Mutating a minibinder against Branchiostoma phospholipase A2

Target sequence: MVQLLPLFCLTTIALCGHVDAMPKAVTQLGVMITKVTGRPPWKYWNYGCWCGKGGQGPAVDDTDSCCRTHDFCYEDLGKPPCKWTFKQYVTSYKYTIDGKTVTCGDQKGTCKRTLCECDKALVNCFTRSPYVEKHDHMDQTICKKGNSTEVMDADLPWSFQ

Starting binder: MKKMMTGEEFEEVLEKFGEKLDKGNAEEAFEELKKVLLEYALPENKEKLEKILEFFKENMLFLSAMAIRPILKKLYQVVNAGKEKNQ

Predicted starting complex, target first:
């Protein structure tokens, strides 16, 4: 009877024996993107000049501008008082989603609250911004043609190239 | 032993990684992260894990939050790929 699963475990698989899973901090933005935009998160992993790898030059559309703003929001977590250079990627926060409405639950003024507000603002920005298919996996050479003085913080390539 | 890395164990490893990065010890941080994850991974997955870690190391400062969390998710999946829970 190899095919027979315990009926109790079928109804409670998430509770029954699955030691869970991914840390919430690693999945929370992806869940938020999926539920709020209706798109799989990977549609935003390599879009425009600012969604995913890279980060210089002007944004190519409103969706790309959402990602630029989000990157700056995360950069601000690296400044006092939080001083998070990596912790933003591994810190879970409290949130709920009702329909497409995201509510952050951590106390205002805390770093967790600020992190949640960065992610909430991103997905709300996505919902009011058109998704332009030609900007998905676009040629990023045009991103490097921005004003050189305006992209000095994006010139962190000098530490990797 | 074919021990699953729990989400809590993975989070602890990432917290230590982040602490070393915050102190400017990036080379040491990546070496220790690699060492710990390779101890969990099955032999057939170690090459894939090293490739993902090398990509992450070489590109981390160019990645947005849109890309970093998926890479962390992939590391966890590869570390635990093919493991049985019979132990």
């Amino acid at each position: 009877m190899v095919q027979l699963l315990p009926l109790f475990c079928l109804t409670t698989i998430a509770l029954c024996g699955h030691v869970d899973a991914m840390p919430k901090a690693v999945t929370q933005l992806g869940v938020m993107i999926t539920k709020v935009t209706g798109r799989p998160p990977w549609k935003y992993w390599n879009y425009g000049c600012w969604c995913g790898k890279g980060g210089q030059g002007p944004a190519v559309d409103d969706t790309d501008s959402c990602c630029r703003t989000h990157d700056f929001c995360y950069e601000d977590l690296g400044k006092p008082p939080c001083k998070w250079t990596f912790k933003q990627y591994v810190t879970s926060y409290k949130y709920t989603i009702d329909g497409k409405t995201v509510t952050c639950g951590d106390q205002k003024g805390t770093c967790k609250r600020t992190l949640c507000e960065c992610d909430k603002a991103l997905v709300n920005c996505f919902t009011r911004s058109p998704y332009v298919e030609k900007h998905d996996h676009m040629d990023q050479t045009i991103c490097k043609k921005g004003n050189s003085t305006e992209v000095m913080d994006a010139d962190l390539p000098w530490s990797f190239q | 032993m074919k021990k699953m890395m729990t989400g809590e164990e993975f989070e602890e490893v990432l917290e230590k990684f982040g602490e070393k990065l915050d102190k400017g010890n990036a080379e040491e941080a990546f070496e220790e992260l690699k060492k710990v994850l390779l101890e969990y991974a099955l032999p057939e997955n170690k090459e894939k894990l090293e490739k993902i870690l090398e990509f992450f190391k070489e590109n981390m400062l160019f990645l947005s939050a849109m890309a970093i969390r998926p890479i962390l998710k992939k590391l966890y999946q590869v570390v635990n790929a093919g493991k049985e829970k019979n132990q």

All structures and outcomes here are computed predictions, and none has been checked by experiment.

The first step is A65L, in the binder's helix 4, where alanine rests against target Y74 and Y89. The modelled interface deteriorates, and the binder can no longer be placed reliably. The space beside these tyrosines is probably too tight for leucine. The starting design remains the current lead.

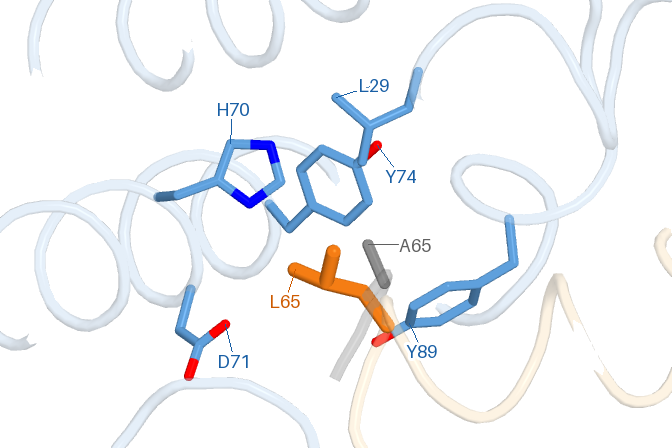
A65L near target Y74 and Y89, with the old side chain gray, the new one orange and target residues blue. Here and below, any dashes link polar atoms that lie close in one sampled model; the text counts only contacts that most of the models share.

Next come E11I and M60K. Binder E11, in helix 1, touches target P23, and M60, in helix 3, touches target F86. The pair is predicted to bind more tightly and becomes the current lead. I11 reaches target V90 as well as P23, while K60 makes no lasting contact. Binder Q77 gains target M22, and binder L21 and F56 slip from F86. A nonpolar side chain plausibly suits proline and valine better than glutamate does, but neither mutation is tested alone.

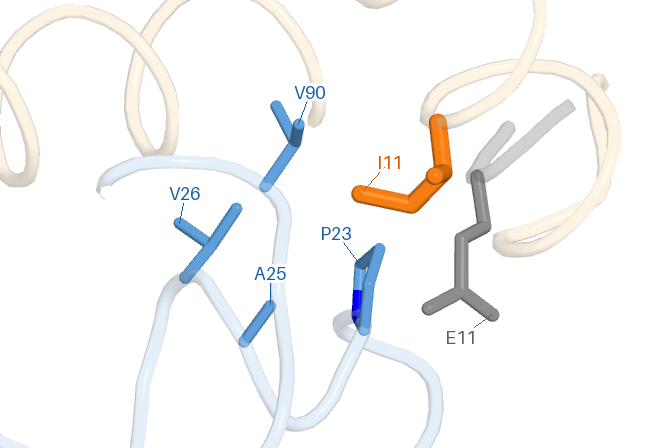
E11I beside target P23 and V90.

I11F and F56L follow, replacing the binder's isoleucine on target P23 and V90 and a helix 3 phenylalanine that grazes target F86. The modelled interaction gets much weaker, with no dependable placement. A ring may crowd position 11, or the smaller leucine may loosen the binder's core.

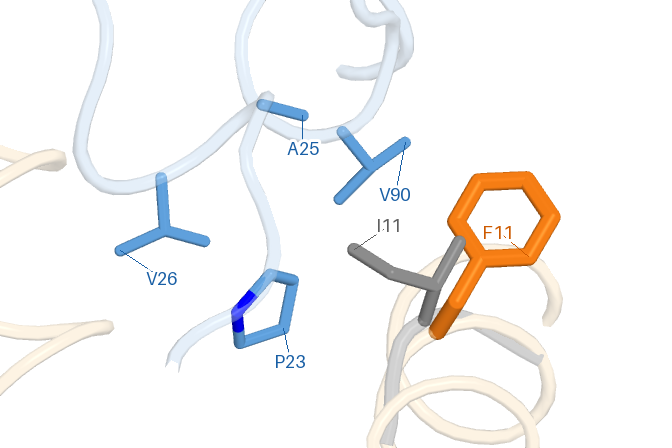
I11F, overlaid on the earlier pose, near target P23 and V90.

I11L changes the same contact with target P23 and V90 on its own. This variant is predicted to bind more weakly. Leucine keeps both partners and binder L21 regains target F86, so the contacts do not explain the loss. Isoleucine's branching may simply fit better, and I11 stays.

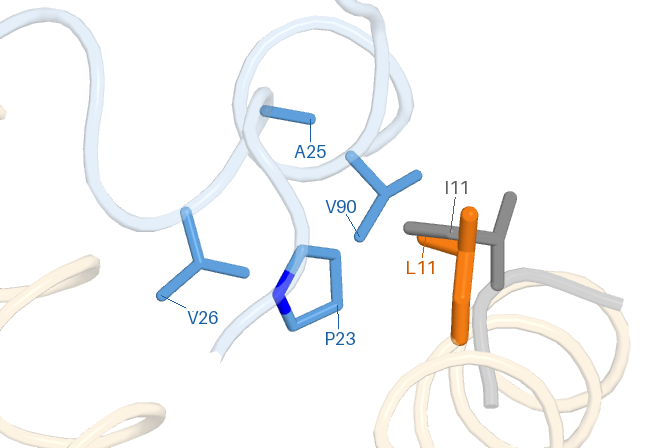
I11L beside target P23 and V90.

The next step pairs E15K with Y76Q. Binder E15, in helix 1, lies against target V90, and Y76, in helix 4, covers target M22 and P23. The modelled interface deteriorates sharply, leaving the binding geometry uncertain. Removing a ring from a nonpolar patch could be responsible, as could the charge reversal.

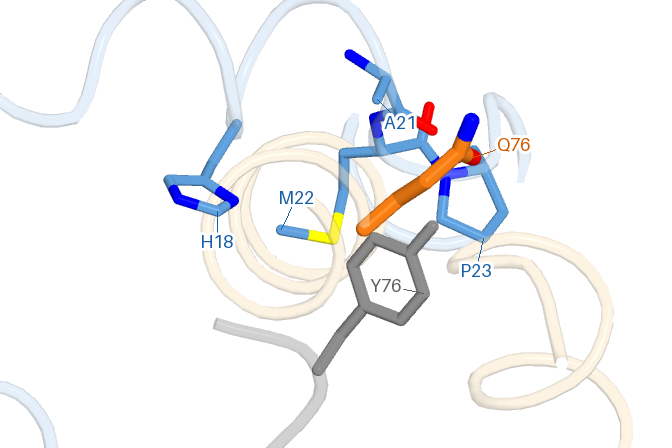
Y76Q, overlaid on the earlier pose, near target M22 and P23.

K48W and K73Y exchange binder lysines for aromatics. K48, in helix 3, has no regular target partner, while K73, in helix 4, touches target M22. Predicted binding is much weaker. W48 finds no partner either, and Y73 only retains M22. Binder L21 regains target F86, but Q77 loses M22. The rings seem to add bulk for little return, though the size of the loss is unexplained.

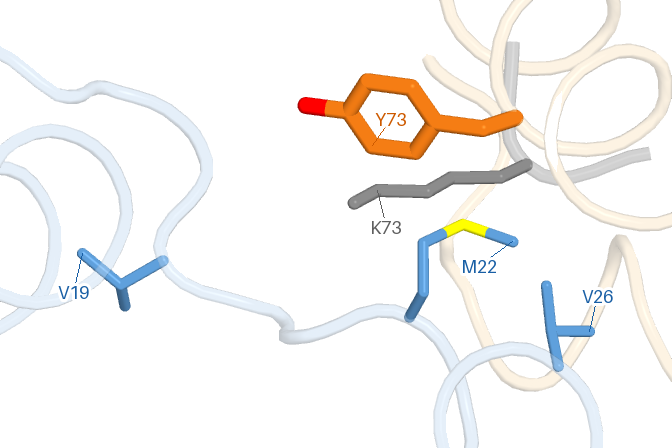
K73Y near target M22 and V26.

K48Y and F56Y both fall in binder helix 3, where K48 is still free of the target and F56 brushes target F86. The modelled interaction weakens greatly, and no trustworthy arrangement emerges. A hydroxyl at 56 may be hard to bury, though position 48 could equally be the cause.

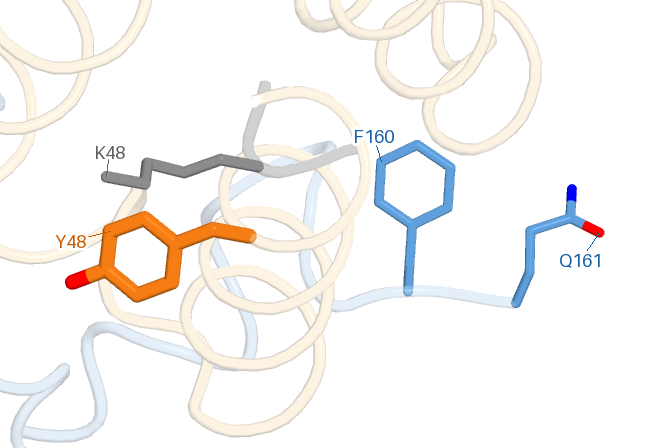
K48Y near target F160 and Q161.

K73Q alone replaces the binder lysine lying against target M22. The modelled interface improves, and this becomes the current lead. Glutamine keeps M22, adds contact with target V26 and hydrogen-bonds to its backbone. The shorter, neutral side chain probably places its amide where the main chain can use it.

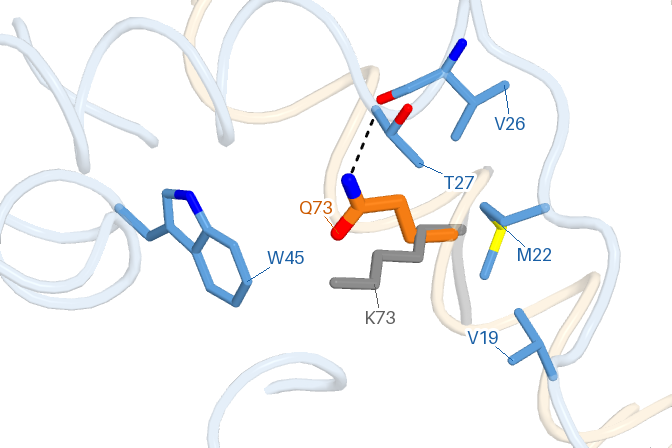
K73Q beside target M22 and V26.

M4Y alters a loop near the binder's N-terminus, where methionine touches target D20. Predicted binding is essentially unchanged, so the current lead stands. Tyrosine only skims D20, and binder S64 loses its packing against target G52. This peripheral position seems to contribute little.

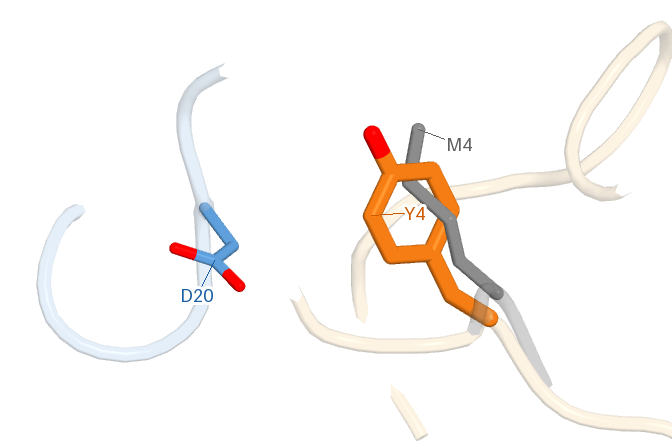
M4Y near target D20.

F62Y and L72F are made together. Binder F62, at the end of helix 3, shares a backbone hydrogen bond with target G54, and L72, in helix 4, sits against target V26 and F86. The modelled interface deteriorates badly. F72 keeps those partners and binder I68 gains F86, but Y62 disengages. Binder S64 loses its main-chain bond to target G52, and A65 loses target Y89. Either larger side chain might push this segment out of position.

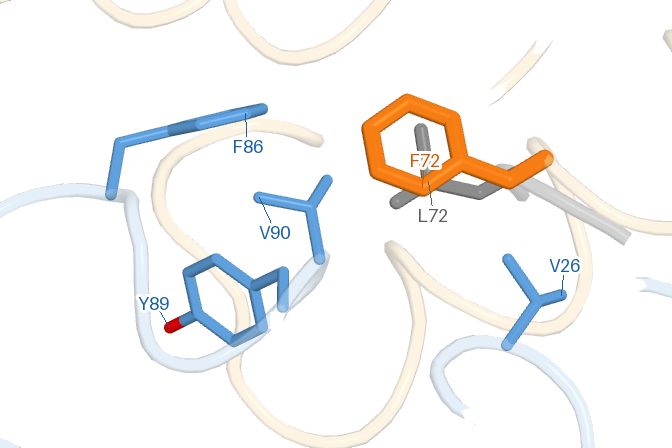
L72F near target V26 and F86.

F55Y and K60M come next, both in binder helix 3. F55 contacts target M152, L156 and P157, while K60, which reverts to the starting residue, has no stable partner. The modelled interaction gets stronger, and both mutations enter the current lead. Y55 lies against target L156 and W158, and M60 stays off the target. Binder K48 gains target D155 and P70 gains target P157. Binder S64 moves its main-chain bond from target G52 to G54, replacing that of F62. Better seating of the target's C-terminal stretch may explain the gain, but the credit cannot be divided.

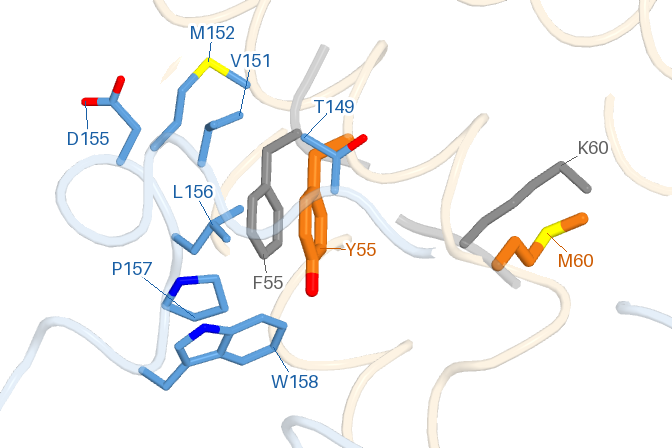
F55Y and K60M, with target M152, D155, L156, P157 and W158.

Y76F removes the hydroxyl from the binder ring resting on target M22. The modelled interface holds about level, and the current lead keeps Y76. Phenylalanine touches target A21, M22 and P23, which suggests that the ring does the work and the hydroxyl is dispensable.

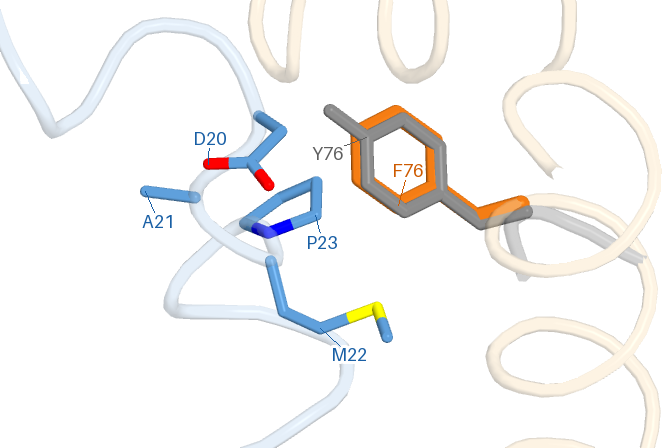
Y76F beside target A21, M22 and P23.

L72Q puts an amide where binder leucine meets target V26 and F86. The variant is predicted to bind far more weakly. Q72 keeps V26 and hydrogen-bonds to the backbone of target Y89, but loses F86. The binder shifts, regaining earlier contacts with target G52 to G54 while losing those of K48 with target D155, Y55 with W158 and S64 with W50. The new bond apparently cannot repay the loss of hydrophobic packing.

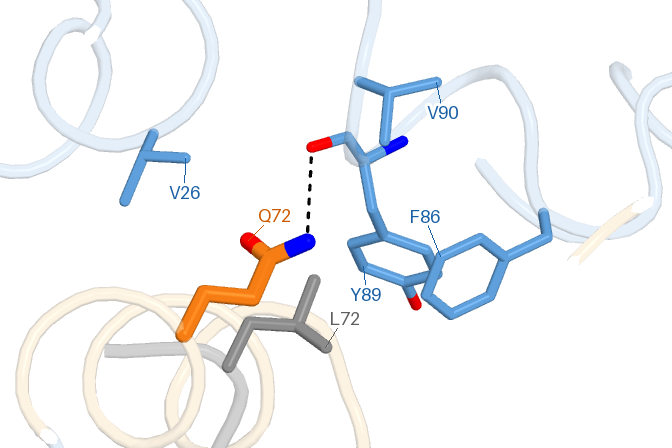
L72Q near target V26, F86 and Y89.

L21M and Y76N change binder residues touching target F86 and M22, from helices 1 and 4 respectively. The modelled interaction gets far weaker, and the binder's position becomes unclear. As with Y76Q, an amide replaces the ring, hinting that M22 needs nonpolar cover, although both variants carry another mutation.

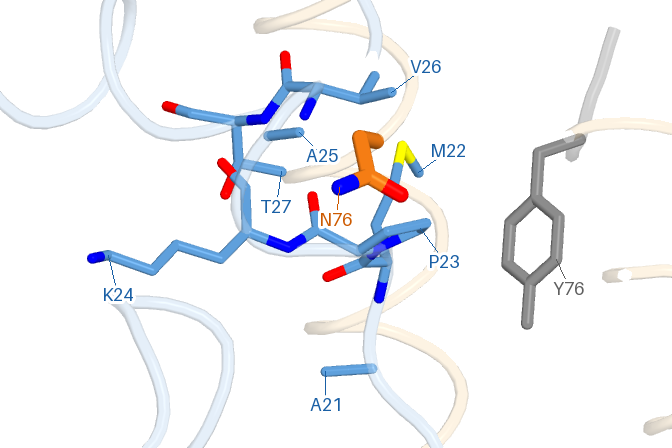
Y76N, overlaid on the earlier pose, near target M22 and P23.

L72M returns to the binder leucine against target V26 and F86. The modelled interface deteriorates, though less than with glutamine. Methionine keeps both partners and adds target Y89, while binder L21 loses F86. The site seems to favor leucine's compact shape as well as its hydrophobicity.

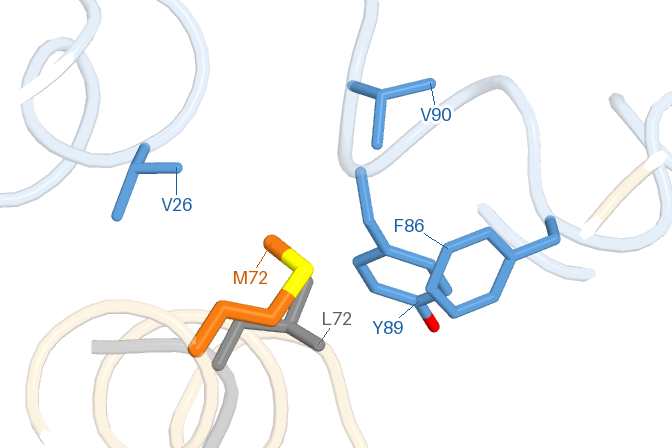
L72M near target V26, F86 and Y89.

E15V is combined with R69E. Binder E15 only grazes target V90. R69, in helix 4, hydrogen-bonds to target Y74 and the backbones of A25 and Q88, and lies against V26, Y74 and Y89. Predicted binding falls steeply. V15 remains marginal, and E69 retains only V26. Binder D22 gains a bond to the backbone of target T85, but S64, A65 and Q77 lose links to target G54, D71 and M22. Glutamate cannot donate arginine's hydrogen bonds, making it the likelier cause, though it is not tested alone.

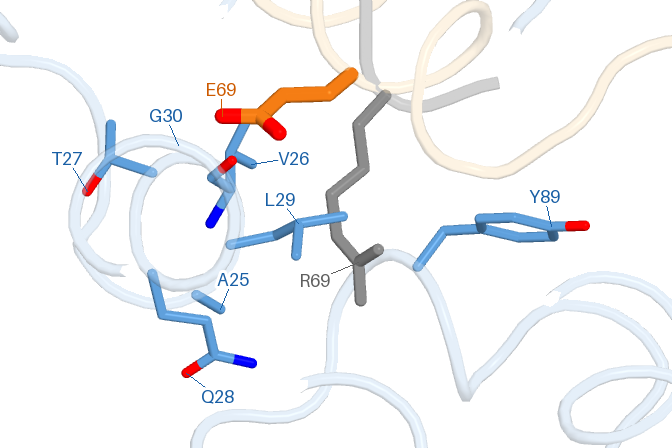
R69E near target A25, V26 and Y89.

The best design is the lead formed by F55Y and K60M. It differs from the start by E11I, F55Y and K73Q, has a confidently modelled interface and is predicted to bind much more tightly.

Final binder: MKKMMTGEEFIEVLEKFGEKLDKGNAEEAFEELKKVLLEYALPENKEKLEKILEYFKENMLFLSAMAIRPILQKLYQVVNAGKEKNQ

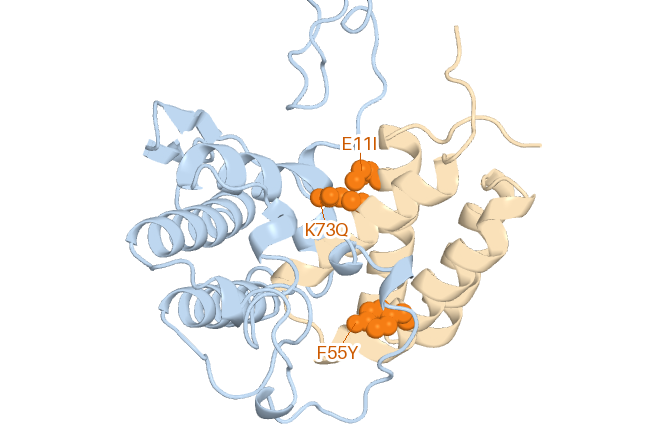
The final complex, with the target pale blue, the binder pale orange and side chains that differ from the start as orange spheres.

The predictions favor a binder anchored by helix 4 and the loop before it. They favor a small residue at 65 beside target Y74 and Y89, arginine at 69 to donate hydrogen bonds, leucine at 72 against target V26 and F86, and glutamine at 73 for the V26 backbone. Binder S64 bonds to target W50, G54 and D71, and M66 nestles among target Y44, L122 and F126, though neither was varied. Around this core, the favored designs have isoleucine at 11 on target P23 and V90, an aromatic ring at 76 on target M22, and tyrosine at 55 on target L156 and W158.

The predictions argue against added bulk at 65, glutamine or methionine at 72, and leucine at 11. Less certainly, since the mutations came in pairs, they disfavor an acid at 69, amides at 76 and aromatics at 11, 48, 72 or 73.